Reshaping a minibinder against a GNAT family N-acetyltransferase

We start with a 71-residue minibinder that lays its first and third helices, along with its C-terminal tail, against a GNAT family N-acetyltransferase from Vibrionales. Nothing here is measured in a lab: the structures are predictions, and each effect is judged from the modelled interface.

The target: MMEEYLELDMLTLESISKAAGFPIERDVYLASRAESIEQGLLFEYRRQDKLIGYVTLRDLGGGQWFVPMFVVHPNYRSKAAFLFLFRSIADQLKNNHSTVLVSNVLRLNELSVQFHKHLGFEVTRENHLGYEFTLDLTPEVKDKWSNFLGIQR

The starting design: MTAKEILERYYESMAKIIKENSSSEEAKEELFFLEEIYREFLSKIEESGSSSKSFLIVYQFNMQIMSIFLN

The two are predicted to dock like this:
Amino acid sequence: MMEEYLELDMLTLESISKAAGFPIERDVYLASRAESIEQGLLFEYRRQDKLIGYVTLRDLGGGQWFVPMFVVHPNYRSKAAFLFLFRSIADQLKNNHSTVLVSNVLRLNELSVQFHKHLGFEVTRENHLGYEFTLDLTPEVKDKWSNFLGIQR
Amino acid sequence: MTAKEILERYYESMAKIIKENSSSEEAKEELFFLEEIYREFLSKIEESGSSSKSFLIVYQFNMQIMSIFLN
């Protein structure tokens, strides 16, 4: 189980992370995933027992939430996978009184950059290494989110 | 690698990025702040008493420095 998350991390992020100077360290990533599972803040999408993708969330306090991991298997990147995972994020944020969602994305991760822009995140900081993407969870954004994801209020 | 060795590697990677991408005055302030965070997390590792907690602390360090120094 834990190994599946690391295998997916290695498949999707290893070359980008290494090139940025922050190679994936096995024991560091396994410990993080175990903690997210224990906190109930790891959400996965599976098809026929295959792990297609997963996300993790972290509560930063004060209504601010962070997405450390949003990972989808490169051979199974579909609208269904992204919508399922993003719905998991939305449900958690709805249930926990949230106002801001933050994600940090390396420039080398071009797919993730375009994904965040498409979802309406705004770049709030950037440098040669990457972007800080922020989504203010205003009523307007929450309405779009509910309509886009099919979430009923 | 030990948790301390990974922590030091991540610290050194960020320090290099700061030195290469900031003016010398800005870099001094950023490096000072980075070193303070590094010392705090190193102390947490030394007090943790568990290798799995130590590795989690390293992950949290990496997330924090990426969030703070993404400029």
């Amino acid at each position: 189980m834990m190994e599946e998350y690391l295998e997916l991390d290695m498949l999707t992020l290893e070359s980008i992370s290494k090139a940025a100077g922050f190679p994936i360290e096995r024991d560091v990533y396994l410990a993080s995933r175990a903690e997210s599972i224990e906190q109930g803040l790891l959400f996965e999408y599976r098809r026929q027992d295959k792990l297609i993708g997963y996300v993790t969330l972290r509560d930063l306090g004060g209504g601010q939430w962070f997405v450390p991991m949003f990972v989808v298997h490169p051979n199974y990147r579909s609208k269904a996978a992204f919508l399922f995972l993003f719905r998991s994020i939305a449900d958690q944020l709805k249930n926990n009184h949230s106002t801001v969602l933050v994600s940090n994305v390396l420039r080398l991760n071009e797919l993730s950059v375009q994904f965040h822009k498409h979802l309406g995140f705004e770049v709030t900081r950037e440098n040669h290494l990457g972007y800080e993407f922020t989504l203010d969870l205003t009523p307007e954004v929450k309405d779009k989110w509910s309509n886009f994801l099919g979430i009923q209020r | 690698m030990t948790a301390k060795e990974i922590l030091e590697r991540y610290y050194e990677s960020m320090a290099k990025i700061i030195k290469e991408n900031s003016s010398s005055e800005e870099a001094k302030e950023e490096l000072f702040f980075l070193e303070e965070i590094y010392r705090e997390f190193l102390s947490k590792i030394e007090e943790s008493g568990s290798s799995s907690k130590s590795f989690l602390i390293v992950y949290q360090f990496n997330m924090q420095i990426m969030s703070i120094f993404l400029n």

The binder's first helix runs past target Glu25 and Phe22 and reaches target His128. Its third helix rests on the target helix bearing Val28, Ala31 and Ser32, while its tail meets the target strand around Arg125 and Asn127. Each variant is built from, and compared with, the best design so far, which we call the reference. Residues belong to the binder unless marked as the target's.

The first variant is Ser13Asn + Phe55Ala + Tyr59Pro. Ser13 hydrogen-bonds to the backbone of target Gly21, Phe55 lies against target Asp27 and Val28, and Tyr59 against target Val28 and Ser32. By the model, this variant is far less likely to bind. No reliable pose emerges. Losing two aromatic rings and putting proline in a helix could both hurt, but we cannot separate the substitutions.

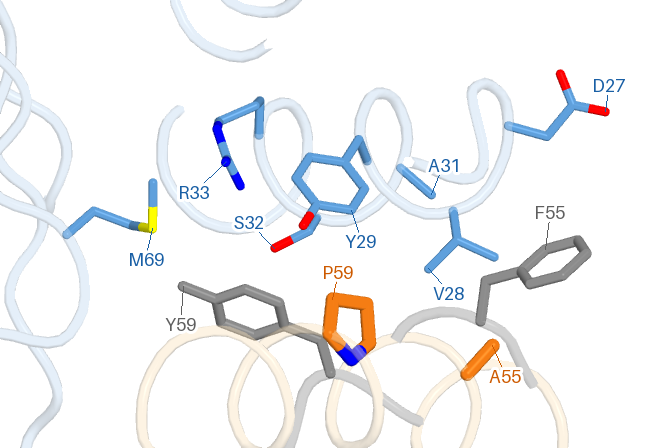
Tyr59Pro and Phe55Ala near target Asp27, Val28 and Ser32, with old side chains gray, new ones orange and target residues blue. These views use one predicted model apiece and draw its polar contacts as dashes; the text counts only contacts that most of the models share.

Next comes Leu56Met + Met66Leu + Leu70Ala. In the third helix, Leu56 touches target Ala31 and Glu35, and Met66 touches target Phe22 and Leu129. Leu70, in the tail, meets target Asn104 and Gly130 and hydrogen-bonds through its backbone to target Asn127. The model finds binding less likely. Met56 keeps only target Glu35, Leu66 only target Phe22, and the tail's bonds to target Asn127 disappear, so the cost may be spread across several sites.

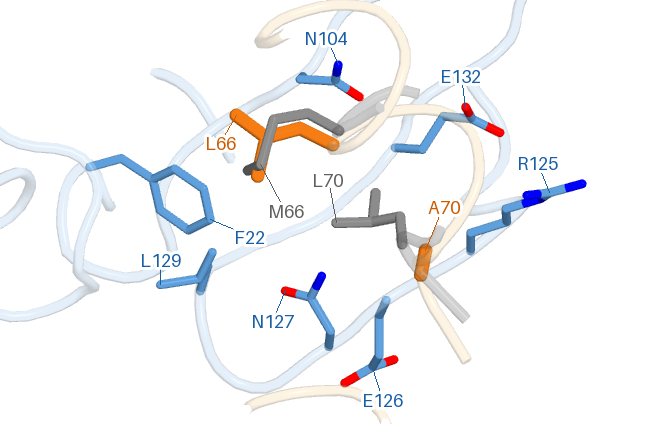
Leu70Ala and Met66Leu beside target Phe22, Asn127 and Leu129.

Now take Ser52Arg + Phe69Met + Leu70Ser. Ser52, in the third helix, only grazes target Ala31, while the backbones of Phe69 and Leu70 bond to target Asn127. This design is far more likely to bind, by the model, and becomes the reference with all three substitutions. Arg52 lies along target Ala31 and Ala34 and forms a salt bridge with target Glu38. Met69 meets target Asn127, Ser70 meets target Arg125, and Ser22 gains a hydrogen bond to target His128. Both the charge pair and the rearranged tail may contribute.

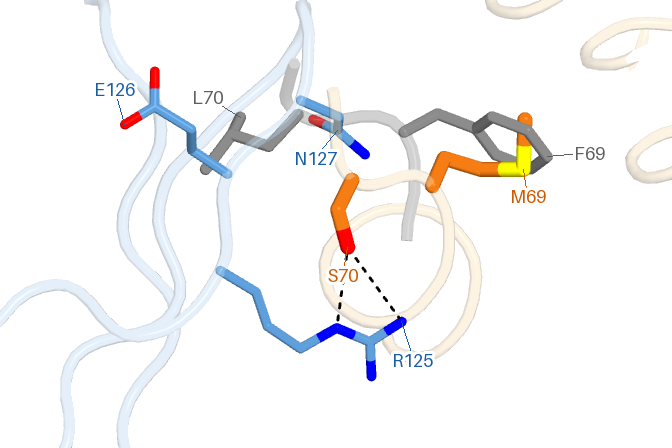
Leu70Ser and Phe69Met near target Arg125 and Asn127, with the old binder laid onto the new pose.

Lys19Ile + Met69Phe + Ser70Leu replaces a first-helix lysine that has no lasting target contact, plus the tail residues touching target Asn127 and Arg125. Binding becomes far less likely in the model. Ile19 and Phe69 find no steady partner, and although Leu70 reaches target Asn127 and Leu129, Ser22 loses its bond to target His128. Since Arg52 is still present, the tail probably matters, though Lys19Ile clouds the comparison.

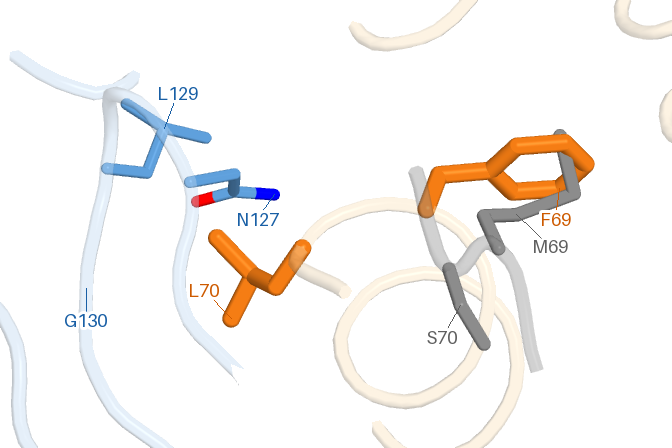
Ser70Leu and Met69Phe near target Asn127 and Leu129, with the old binder laid onto the new pose.

Tyr10Leu changes a first-helix residue that rests against target Phe22 and hydrogen-bonds to the backbone of target Pro23. The model rates it less likely to bind. Leucine still touches target Phe22 but has neither the ring nor the hydroxyl, and either loss could be responsible.

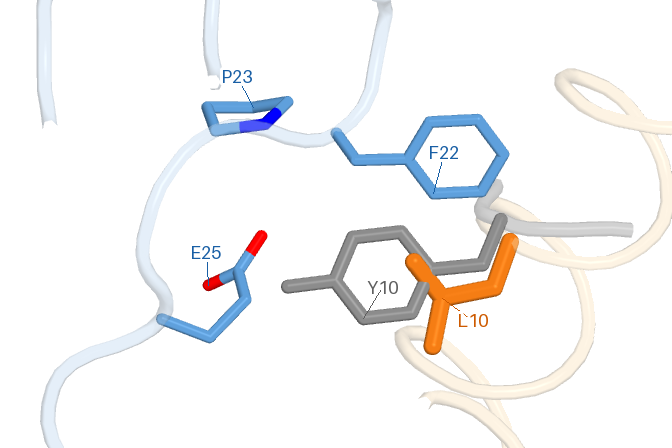
Tyr10Leu beside target Phe22, Pro23 and Glu25.

Back in the third helix, we have Leu56His + Val58Asp + Tyr59Trp. Leu56 contacts target Ser32 and Glu35, Val58 contacts target Val28, and Tyr59 spans target Val28, Tyr29 and Ser32. The result is predicted to be far less likely to bind, and its placement is uncertain. A charge beside the target's nonpolar valine, or an oversized ring, might spoil the fit, but no single substitution can be blamed.

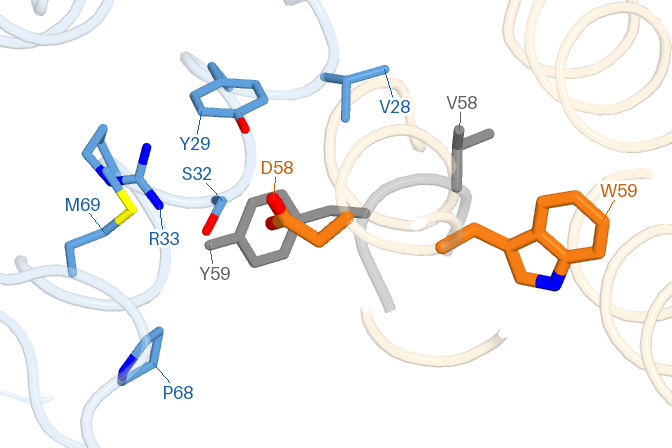
Tyr59Trp and Val58Asp near target Val28, Tyr29 and Ser32, with the variant laid onto the earlier design's pose.

Ser70Arg alters the tail residue that touches target Arg125. By the model, binding is about as likely as before, so serine stays. Arg70 holds no steady contact. Ile68 settles against target Arg125, Glu126 and Asn127, perhaps compensating as Met66 and Met69 lose contacts with target Asn127.

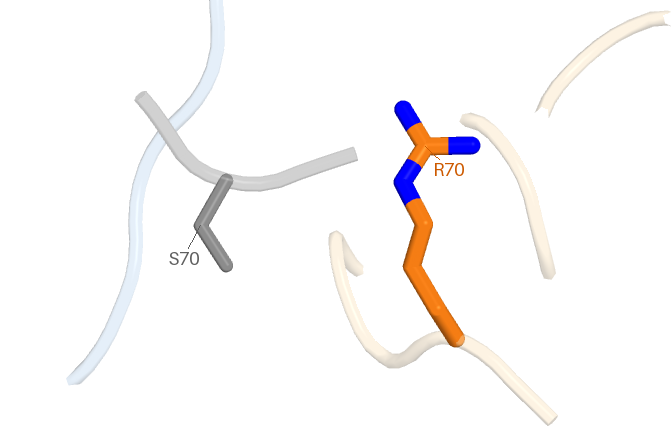
Ser70Arg, with the old binder laid onto the new pose and no target residue close enough to draw.

At the N-terminus, Met1Lys replaces a residue that just brushes target Glu25. The predicted chance of binding hardly moves, and the reference stands. Lys1 does form a salt bridge with that glutamate, but a charge pair at a presumably mobile chain end may be worth little.

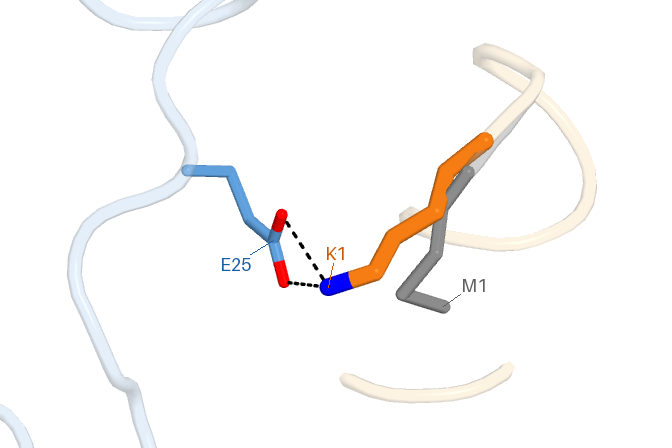
Met1Lys beside target Glu25.

Consider Arg52Glu + Leu56Lys + Ser67Pro. Arg52 pairs with target Glu38, Leu56 touches target Ser32 and Glu35, and Ser67, in the tail, hydrogen-bonds to target Asn104 and Arg125. This variant is less likely to bind, by the model. The pose shifts: Glu52 loses the salt bridge, Lys56 touches target Ala31 and Glu35, and Pro67 meets target Asn104 without either hydrogen bond. Charge repulsion and a constrained tail are both plausible causes.

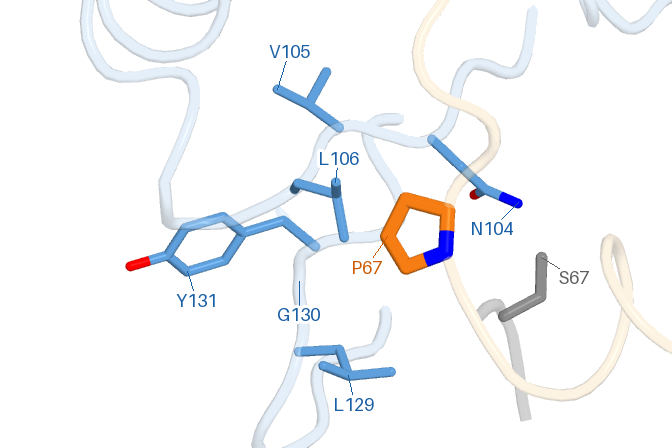
Ser67Pro near target Asn104, Gly130 and Tyr131, with the old binder laid onto the new pose.

Asn62Ser shortens a third-helix residue that scarcely reaches target Phe22. The model leaves the likelihood of binding about the same, and we keep the reference. Serine makes no lasting contact, which suggests that the asparagine contributes little.

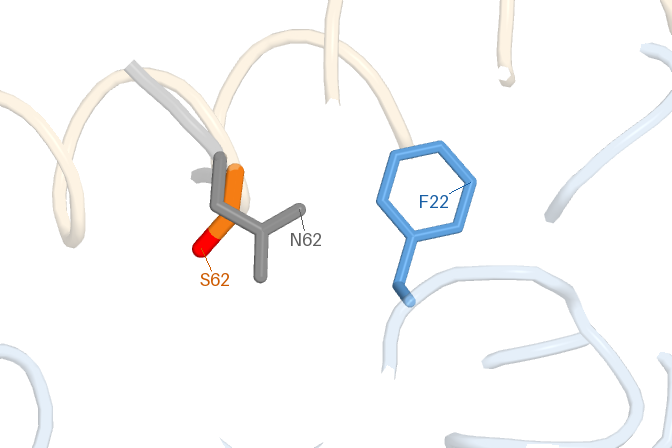
Asn62Ser beside target Phe22.

Phe55Ile exchanges the ring lying over target Asp27 and Val28 for a branched side chain. The model makes this design far less likely to bind. With no dependable pose we cannot inspect new contacts, but this lone substitution suggests that being hydrophobic is not enough here. The ring's reach and flat face probably matter.

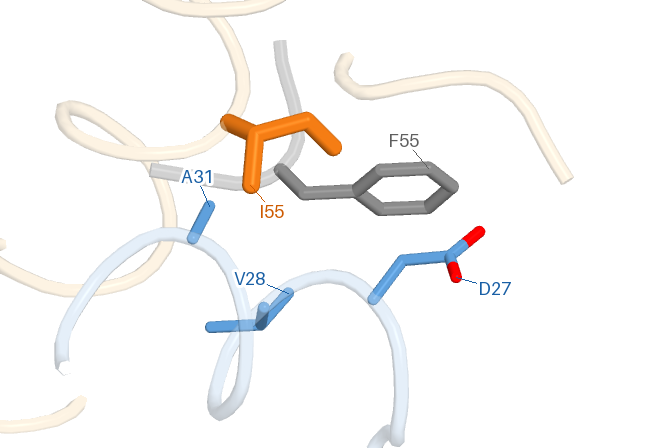
Phe55Ile near target Asp27, Val28 and Ala31.

In the first helix, Met14Tyr changes a residue touching both target Phe22 and Leu129. Binding is predicted to be less likely. Tyrosine keeps both partners, yet elsewhere Leu56, Tyr59 and Ile65 lose target Ser32, Tyr29 and Phe22, respectively. The stiff ring may nudge the third helix out of place where flexible methionine fits.

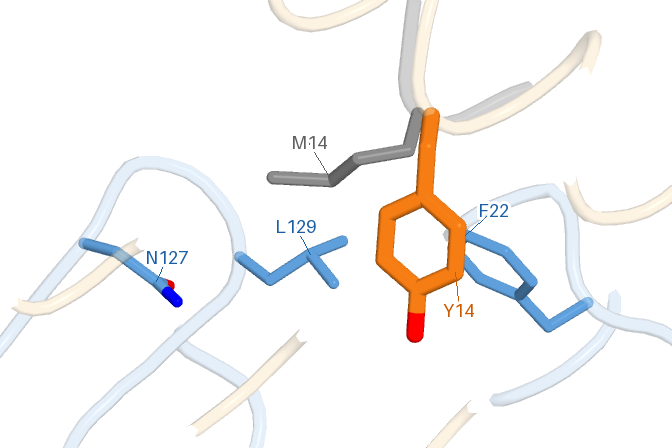
Met14Tyr near target Phe22, Asn127 and Leu129.

One turn along, Ile17Met replaces a side chain resting on target His128. The variant is about as likely to bind, by the model, and is not carried forward. Methionine keeps that contact and adds target Leu129, so either nonpolar side chain seems adequate.

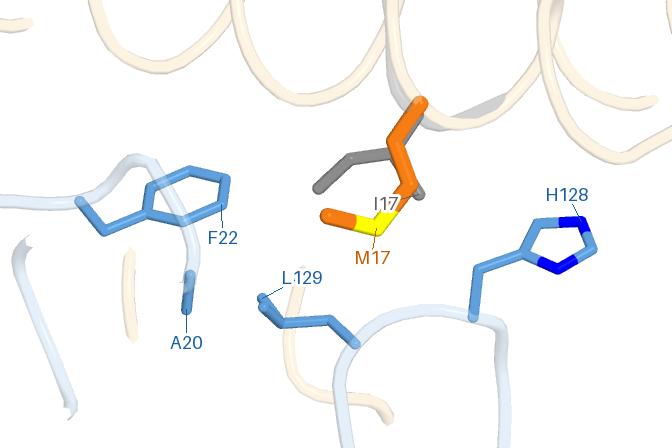
Ile17Met near target His128 and Leu129.

Tyr10Phe returns to the tyrosine that touches target Phe22 and bonds to target Pro23. The modelled likelihood of binding is essentially unchanged, and tyrosine stays. Phenylalanine loses the hydrogen bond but still lies against target Phe22. Set beside Tyr10Leu, this points to the aromatic ring as the useful part.

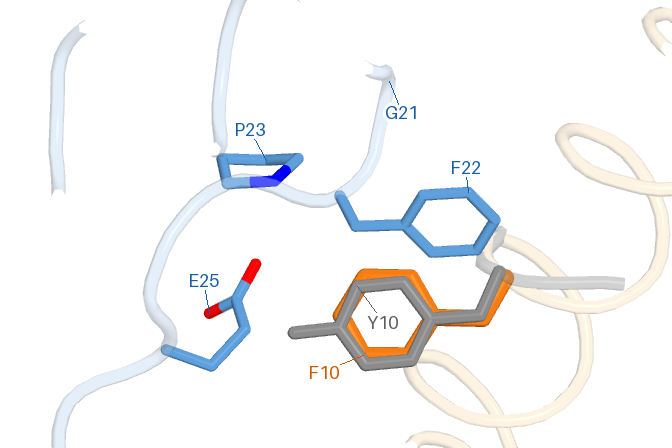
Tyr10Phe beside target Phe22 and Pro23.

Arg9Leu + Tyr10Arg + Ser22Lys alters that same tyrosine, the arginine paired with target Glu25, and the loop serine bonded to target His128. Here the model finds binding far less likely. Leu9 has no stable partner, and Lys22 only skims target His128. Arg10 takes over the salt bridge and touches target Phe22 and Pro23, but apparently cannot make up for the combined losses.

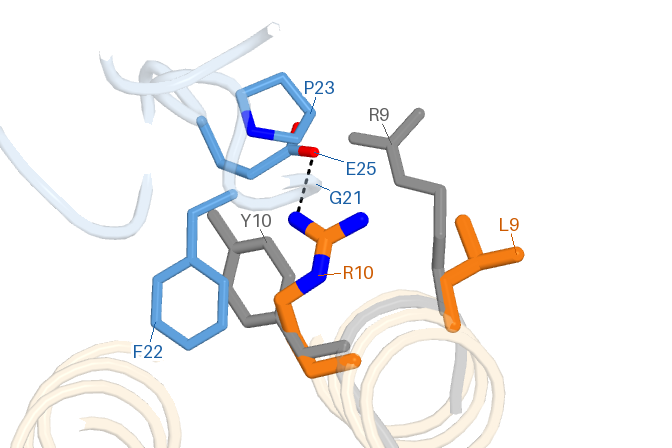
Tyr10Arg and Arg9Leu near target Phe22, Pro23 and Glu25.

In the tail, Met69Tyr replaces a residue leaning on target Asn127. Binding is about equally likely in the model, so methionine remains. Tyrosine makes the same contact, suggesting some freedom of shape here.

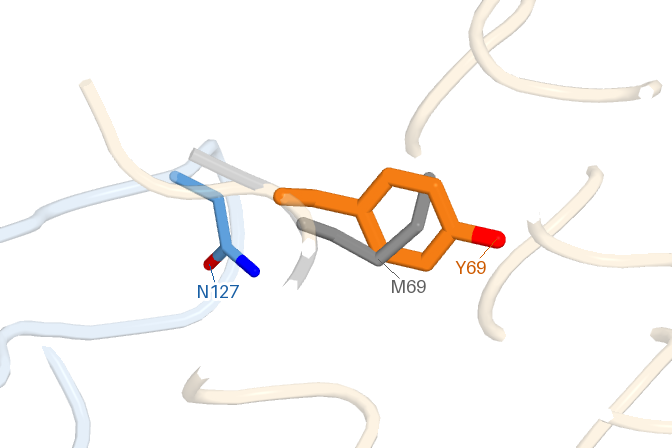
Met69Tyr beside target Asn127.

Asn62Leu revisits the asparagine at the fringe of target Phe22. This variant is more likely to bind, by the model, and becomes the reference. Leu62 sits against both target Phe22 and Tyr29. Since serine changes little, the likely gain comes from covering these aromatic rings with a nonpolar side chain, something neither polar residue does.

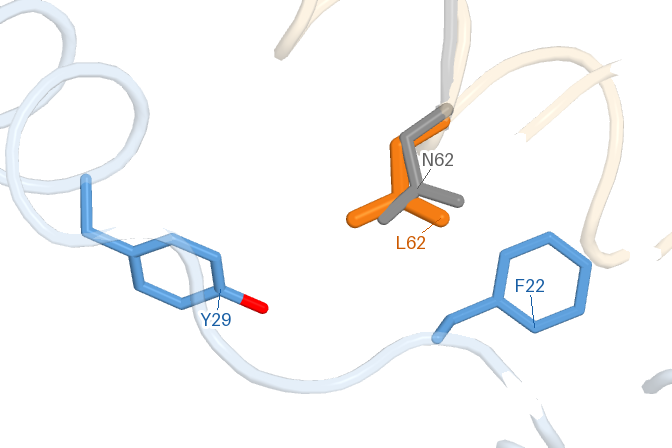
Asn62Leu beside target Phe22 and Tyr29.

On that background comes Asn21His + Met66Ser + Ile68Leu. Asn21 touches target His128. Met66 now nestles among target Asn104, Val105, Leu106 and Leu129, with a backbone bond to target Gly130, and Ile68 lies on target Arg125 and Glu132. The model judges binding less likely. His21 keeps its partner, but Ser66 offers only a hydrogen bond to target Asn104, and Leu68 hardly reaches target Arg125. Vacating methionine's largely nonpolar site is a plausible cause, though it is not tested alone.

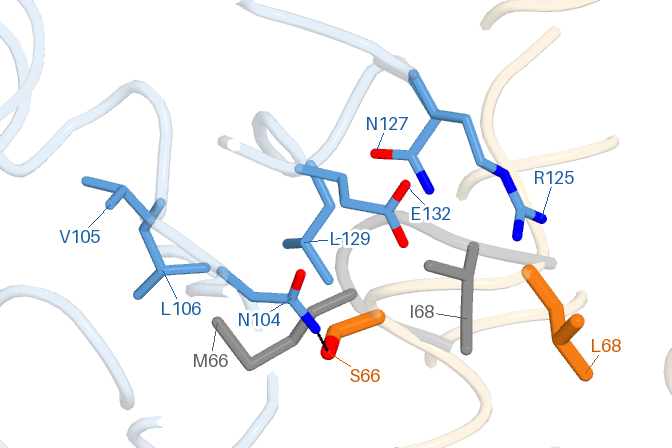
Met66Ser and Ile68Leu near target Asn104, Leu106, Arg125 and Leu129.

Ser70Leu, by itself, replaces a serine that now only grazes target Arg125. It leaves the design less likely to bind, by the model. Leu70 contacts target Asn104, Arg125, Glu126, Tyr131 and Glu132, but Ser22 loses its bond to target His128, and Leu56 and Tyr59 lose target Ser32 and Pro68, respectively. Arginine is tolerated at position 70, so size alone is an unlikely explanation. Leucine may instead draw the tail onto the target at the expense of contacts elsewhere.

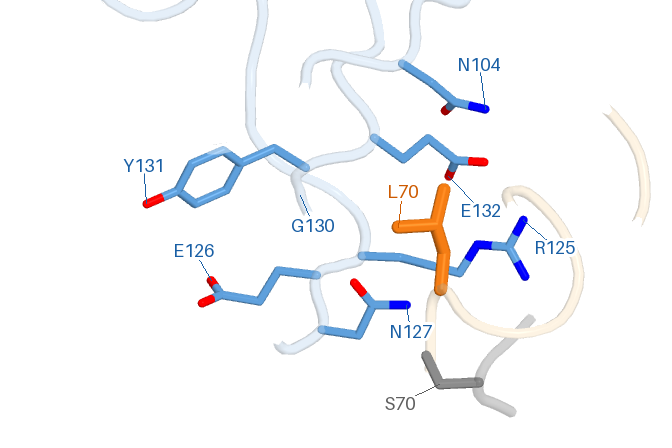
Ser70Leu near target Asn104, Arg125, Tyr131 and Glu132.

The best design therefore carries Ser52Arg + Asn62Leu + Phe69Met + Leu70Ser. By the model, it is far more likely to bind than the starting design, and its interface is predicted with confidence.

Its sequence: MTAKEILERYYESMAKIIKENSSSEEAKEELFFLEEIYREFLSKIEESGSSRKSFLIVYQFLMQIMSIMSN

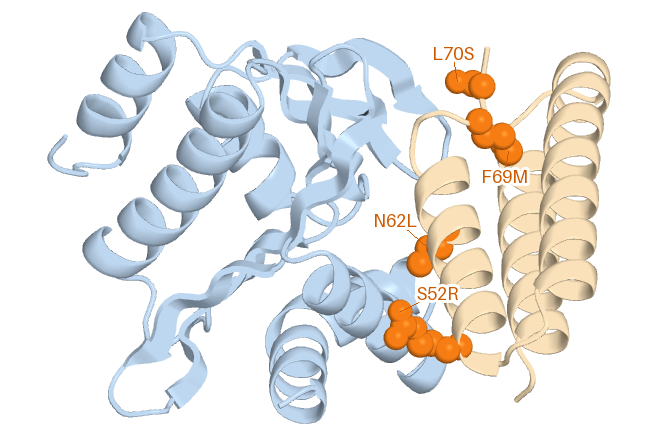
The whole final complex, with the target pale blue, the binder pale orange and side chains that differ from the start as orange spheres.

So what does this target want? The predictions favor a nonpolar cluster around target Phe22: an aromatic ring at binder position 10, flexible methionine at 14, isoleucine or methionine at 17, and leucine at 62. Along the target helix they favor Phe55, supported by Val58 and Tyr59. Arg9 and Arg52 facing target glutamates, and Met66 beside target Leu106 and Leu129, also look useful, though these, like Val58 and Tyr59, are changed only in combinations.

The predictions argue against leucine at 10, tyrosine at 14, isoleucine at 55, and leucine at 70, where serine or arginine serves. Less directly, they discourage proline or acidic residues on the third helix's contact face. Above all, they favor added contacts that leave both helices well seated on the target.